Scientist: The target is antibiotic biosynthesis monooxygenase from Actinomycetes.

Target sequence: MIYEHAILDVGESGDGFEAAFAKAKELIARTDGFRRITMSRCHETPGRYLMLVEWDSVAAHLENFRGSADFEQWRALMNPFYTAPPTVEHFTPIDGAAAPGPVVGSPDA

Starting minibinder: MKPVSEMSEEELRAAADRFVEEQFGEEYAELARQFFGQFLRQARGAEDFGFGLDALFEDLKKKMEEAIAAQ

Here is the predicted structure of the unmutated complex.
């Protein structure tokens, strides 16, 4: 499992972008090797978003999704909003990469 | 012509350096270096979002112009 990490800038078009994503997320979600997607607003920079996608592999992203008809529809919905080329990287989690937050792990004392 | 995602870091740097020299001249080479890390990160994922080398250069040019104007 790997993460695709993308920083997306959409300028003043955030509401339109979020509506477009609501439609587009089903296209990426049916890709072979897809696991999960989240889209988050940046607190510090209006119109900036974190897209985080969990894939089985980098190939699931770059071959299965990018080689699909769904990618063409995704691009048509999403690309009009970007004000600049996004920054994109892929990450492999290290062993033991996560700890649950206090809400899960126990209200202590 | 190879896809942007298949260009080495050295090839991308050389392309960006030529672009900056051509558009702004040698005196702005140091300013351009401040944007090179972002340029590389954009290049690595550009094909996923339908962006090519020309779009990367246009973004670099815009950032350079804004930085020069802010002086």
């Amino acid at each position: 499992m790997i993460y695709e990490h993308a920083i997306l800038d959409v300028g003043e078009s955030g509401d339109g972008f979020e509506a477009a994503f609501a439609k587009a997320k089903e296209l990426i979600a049916r890709t072979d090797g897809f696991r999960r997607i989240t889209m988050s607003r940046c607190h510090e920079t209006p119109g900036r978003y974190l897209m985080l996608v969990e894939w089985d592999s980098v190939a699931a992203h770059l071959e299965n999704f990018r080689g699909s008809a769904d990618f063409e529809q995704w691009r048509a919905l999403m690309n009009p909003f970007y004000t600049a080329p996004p920054t994109v990287e892929h990450f492999t989690p290290i062993d033991g990469a996560a700890a649950p937050g206090p809400v899960v792990g126990s209200p202590d004392a | 012509m190879k896809p942007v995602s298949e260009m080495s870091e050295e090839e991308l740097r050389a392309a960006a350096d030529r672009f900056v020299e051509e558009q702004f001249g040698e005196e702005y080479a140091e300013l351009a270096r401040q944007f090179f890390g972002q340029f590389l990160r954009q290049a690595r994922g550009a094909e996923d979002f339908g962006f090519g080398l020309d779009a990367l250069f246009e973004d670099l040019k815009k950032k350079m112009e804004e930085a020069i104007a802010a002086q």

The structures here are computed models, so every effect on binding is a prediction rather than a measurement.

What happens with R44E/F51Y in the binder?

Colleague: The calculation disfavors it relative to the starting design, which stays. Binder R44, in helix 2, forms a salt bridge with target E89, while F51, in the following loop, rests against target Y82, A84, P85 and P86. The variant has no reliable placement on the target. Glutamate could repel E89, and tyrosine's hydroxyl could suit that largely nonpolar patch poorly, but their effects can't be separated.

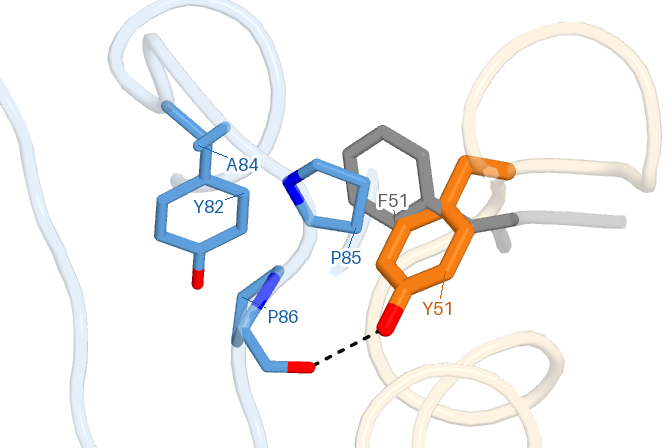
Close-up of F51Y with target Y82, A84, P85 and P86, showing the old side chain in gray, the new one in orange and target residues in blue. Each close-up shows one of several predicted models, with close polar atoms joined by dashes; only those that persist from model to model count as bonds in the text.

Scientist: What about R33D, in helix 2?

Colleague: The calculation is essentially indifferent, so R33 stays. Neither arginine nor aspartate keeps a steady contact with the target, which probably explains why reversing the charge matters so little.

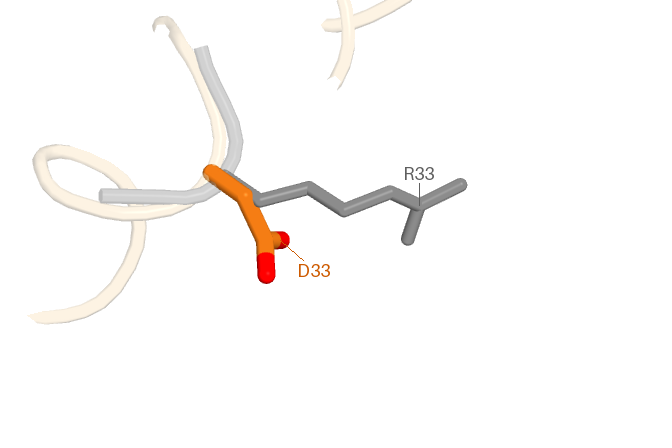
Close-up of R33D, with no target residue near enough to be drawn.

Scientist: How does Q38T/Q42L/E47S/D59F fare?

Colleague: It is disfavored and set aside. In the binder's helix 2, Q38 only grazes target T87 and E47 has no lasting contact, but Q42 lies against target P85 and hydrogen-bonds to its backbone. Binder D59, in helix 3, also meets P85. With the mutations, no clear binding arrangement emerges. Leucine's side chain cannot make glutamine's hydrogen bond, though any of the four changes could be responsible.

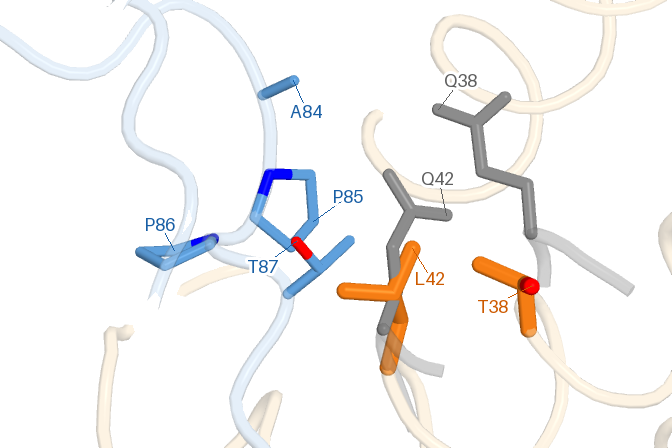
Close-up of Q42L and Q38T with target A84, P85, P86 and T87.

Scientist: And G45W/D59H?

Colleague: This pair is favored by the calculation and becomes the best design so far. Binder G45, in helix 2, has no steady target contact, whereas W45 reaches target L62, T87, V88 and H90 and hydrogen-bonds to the V88 backbone. Binder H59 touches target P85, as aspartate does. Elsewhere, binder F51 gains contact with target T83, R41 loses contact with target E89, and F49 loses its backbone hydrogen bond to target N79. The large indole ring plausibly fills space that glycine leaves empty, although H59 may contribute too.

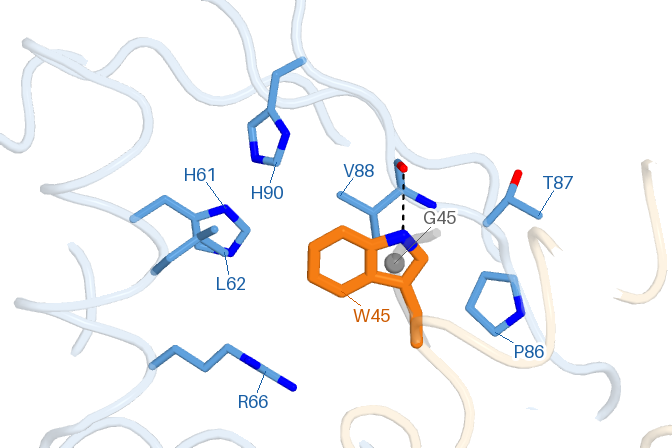
Close-up of G45W with target residues including L62, T87, V88 and H90.

Scientist: What does D48T/G50H do?

Colleague: It is strongly disfavored, and neither mutation is kept. Binder D48, in helix 2, forms a salt bridge with target R66, touches F71, and hydrogen-bonds through its backbone to R75 and N79. Binder G50, in the loop, just brushes N79. The variant cannot be placed with confidence. Threonine removes the charge, and replacing glycine may strain the turn out of the helix.

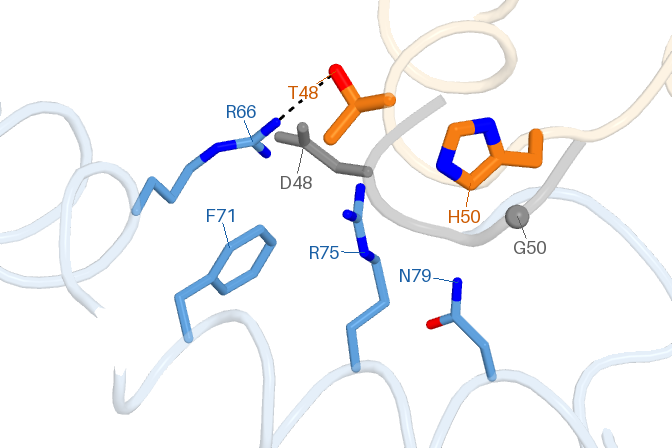
Close-up of D48T and G50H with target R66, F71, R75 and N79.

Scientist: How about L56Y/H59Y, both in helix 3?

Colleague: The calculation disfavors the pair, so L56 and H59 remain. Both sit against target P85, and with tyrosines there the modeled complex becomes uncertain. Aromatic rings often stack well on proline, but two larger side chains may crowd this spot.

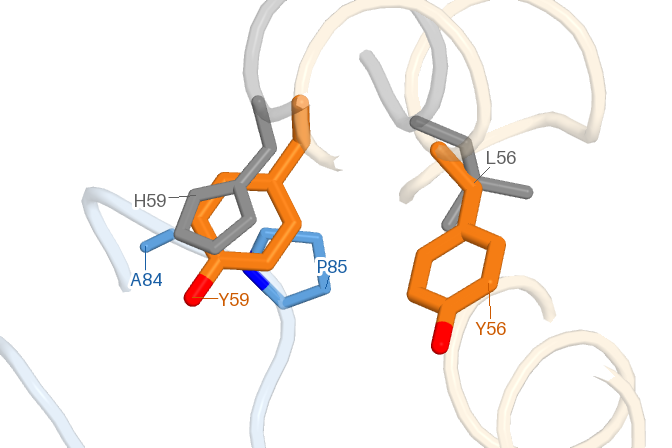
Close-up of H59Y and L56Y with target A84 and P85.

Scientist: What comes of R41M/Q42N, in helix 2?

Colleague: That variant is heavily disfavored and dropped. Binder R41 leans on target T87, while Q42 touches target P85 and T87 and hydrogen-bonds to the P85 backbone. There is no dependable model of the new contacts. Asparagine may be too short to reach the same partners, and methionine removes a charge, so either could matter.

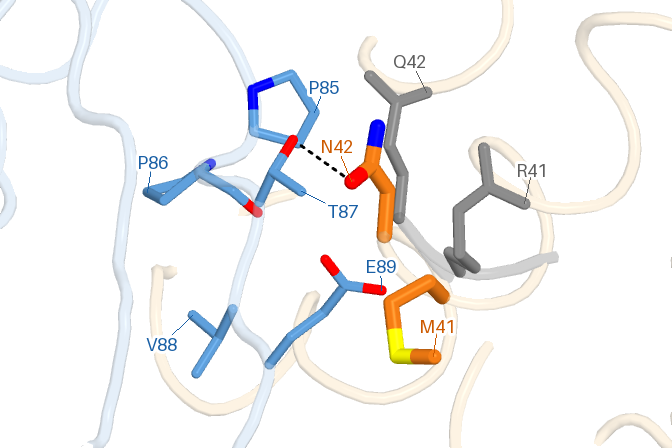
Close-up of Q42N and R41M with target P85, P86, T87, V88 and E89.

Scientist: And E47D, in the same helix?

Colleague: It is favored and joins the best design so far. Binder residue 47 hydrogen-bonds to target R75 through its backbone with either side chain. Nearby, binder F49 regains its backbone hydrogen bond to target N79. The shorter side chain may help indirectly, by letting the end of the helix settle against the target.

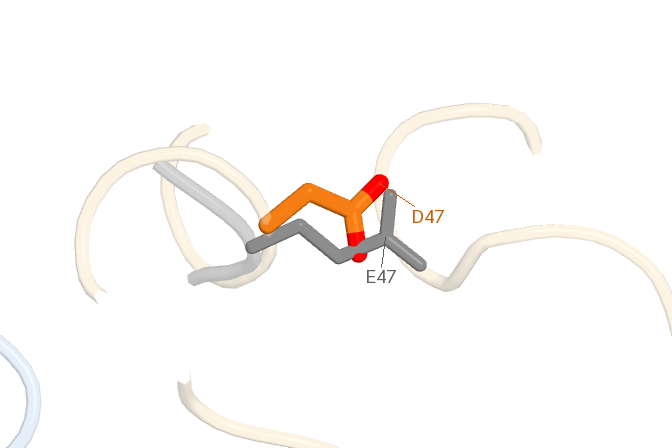
Close-up of E47D, with no target residue within drawing range.

Scientist: What is the result for F49I/L56V?

Colleague: The calculation disfavors it by a wide margin, so it is discarded. Binder F49, at the end of helix 2, nestles against target Y82, P86 and V88, and binder L56 meets target P85. The variant finds no convincing position on the target. Both replacements remain hydrophobic, but they are smaller and branch near the backbone, which could leave gaps or unsettle the helices.

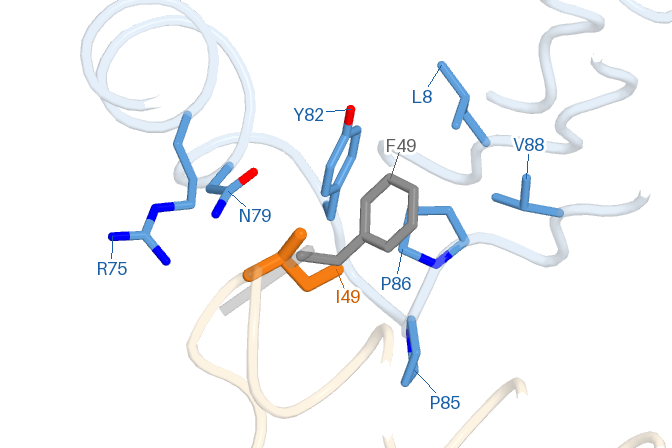
Close-up of F49I with target residues including N79, Y82, P86 and V88.

Scientist: How does A16F/Q38S compare?

Colleague: It is favored, and both mutations carry forward. Neither binder position, 16 in helix 1 or 38 in helix 2, has a steady target contact before or after, and binder Q42 even loses its hydrogen bond to the target's P85 backbone. The contacts don't explain this gain.

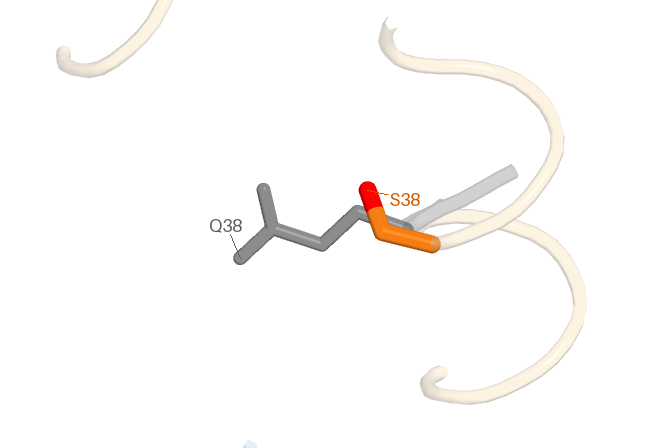
Close-up of Q38S, with no target residue close enough to appear.

Scientist: What about D47F/L56F?

Colleague: It is strongly disfavored, leaving the best design so far unchanged. Binder D47 makes its backbone hydrogen bond to target R75, and L56 contacts target P85, while the variant yields no trustworthy complex. Phenylalanine might leave a hydrophobic ring exposed at 47 or be too bulky at 56. The latter would fit the earlier variant containing L56Y, though neither isolates that position.

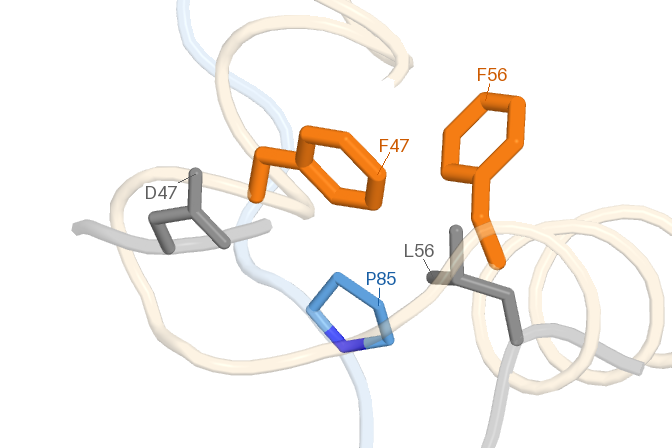
Close-up of L56F and D47F with target P85.

Scientist: What happens with Q42E/D48W/F57L/K62R?

Colleague: The calculation favors this set, making it the best design so far. Binder W48 gives up aspartate's salt bridge with target R66 but spreads across H61, L62, R66 and F71, keeping its backbone hydrogen bond to N79. Binder E42 retains contact with target P85 and T87. In helix 3, binder R62 gains a hydrogen bond to the target's T83 backbone, where lysine has no steady contact, and position 57 has none either way. Broader coverage by tryptophan is a plausible reason, but the credit belongs to the group.

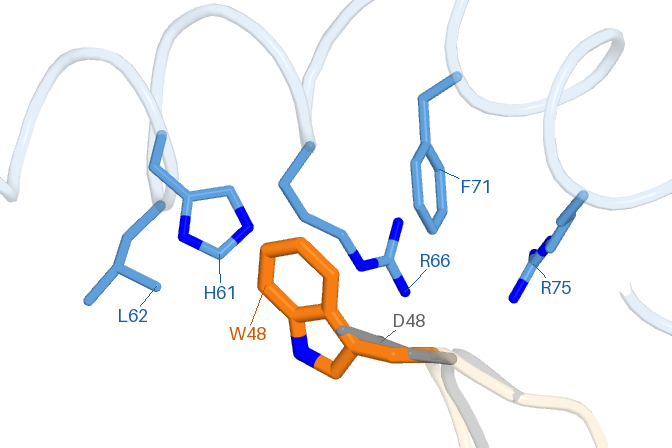
Close-up of D48W with target H61, L62, R66, F71 and R75.

Scientist: And E42Q/W45G?

Colleague: It is sharply disfavored, so E42 and W45 stay. Binder W45 touches target H61, L62, T87, V88 and H90 and hydrogen-bonds to the V88 backbone, and glycine loses all of that. Binder Q42 keeps target P85 but loses T87. Since earlier favored designs contain Q42, the missing tryptophan is the likelier cause.

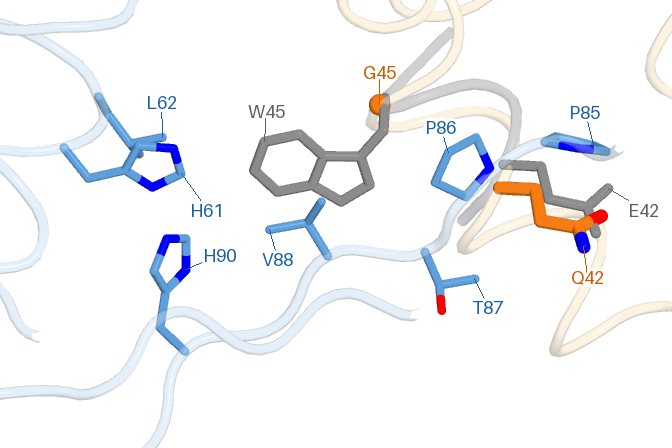
Close-up of W45G and E42Q with target residues including H61, L62, P85, T87, V88 and H90.

Scientist: What does L56V do alone?

Colleague: The calculation disfavors it, and leucine is retained. Binder L56 rests against target P85, which valine scarcely reaches. This suggests that hydrophobic character is not enough here and that the side chain also needs leucine's length.

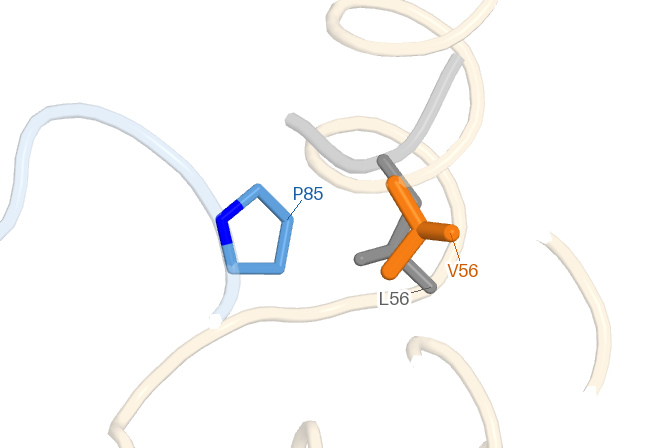
Close-up of L56V with target P85.

Scientist: How does F49M fare?

Colleague: This single mutation is strongly disfavored and is not kept. Binder F49 fits against target Y82, P86 and V88, with its backbone bonded to N79, whereas methionine leaves the binder's placement unresolved. A flexible chain probably cannot replace the broad, rigid ring, which is also consistent with the variant containing F49I.

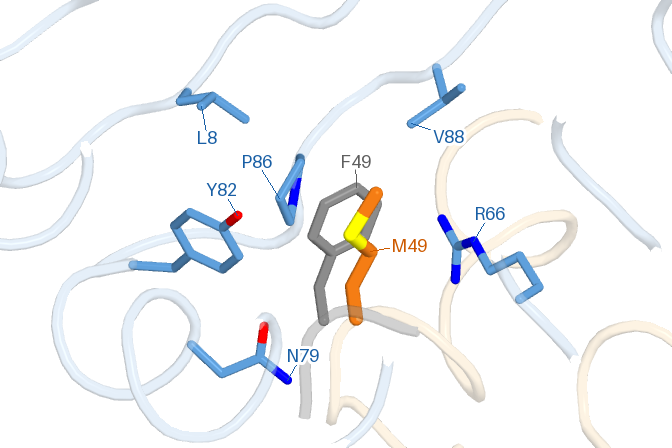
Close-up of F49M with target residues including N79, Y82, P86 and V88.

Scientist: What about A29R/W48E?

Colleague: The calculation disfavors it heavily, so neither mutation is adopted. Binder position 29, in helix 2, has no steady target contact either way. Binder E48 forms a salt bridge with target R66 and keeps the F71 contact and the backbone bond to N79, but loses target H61 and L62. Covering that surface seems to be worth more than pairing charges, although an indirect effect of A29R can't be excluded.

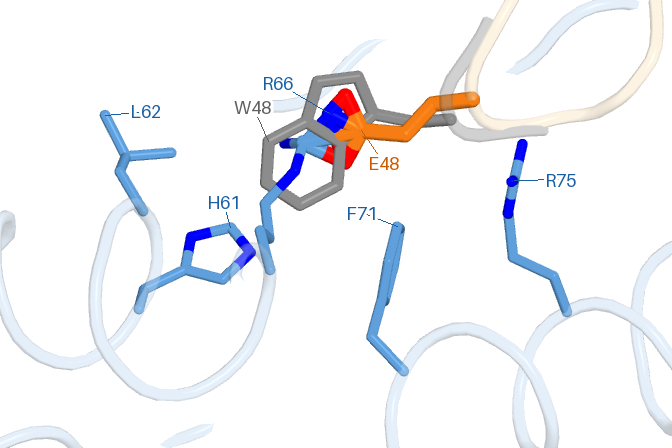
Close-up of W48E with target H61, L62, R66, F71 and R75.

Scientist: Which design comes out best overall?

Colleague: The one carrying A16F/Q38S/Q42E/G45W/E47D/D48W/F57L/D59H/K62R. The calculation strongly favors it over the start, and its interface is predicted with confidence.

Final sequence: MKPVSEMSEEELRAAFDRFVEEQFGEEYAELARQFFGSFLREARWADWFGFGLDALLEHLKRKMEEAIAAQ

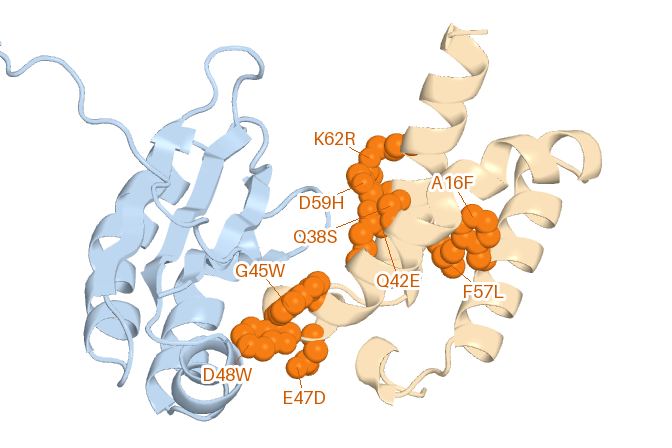
The whole final complex, with the target in pale blue, the binder in pale orange and side chains that differ from the start as orange spheres.

Scientist: So what does this target want from a binder?

Colleague: The predictions favor large aromatic side chains toward the end of the binder's helix 2. W45 spans target H61, L62, T87, V88 and H90, W48 covers target H61, L62, R66 and F71, and F49 fits against target Y82, P86 and V88. A single mutation supports F49, while the evidence for the tryptophans comes from combined changes.

Around target P85, the favored design places binder E42, F51, L56 and H59, with leucine preferred to valine at 56, and binder R41 sits nearby on target T87. Its hydrogen bonds involve backbone atoms: the binder's main chain at 47 to 49 meets target R75 and N79, and binder W45 and R62 reach the target's main chain at V88 and T83. Aspartate is preferred to glutamate at 47.

The predictions argue against shrinking binder positions 45 or 56, replacing the ring at 49, or trading W48 for a salt bridge. More tentatively, since these changes come only in combinations, they also discourage aromatic rings at 56 and substitutions at binder R41, R44, G50 and F51.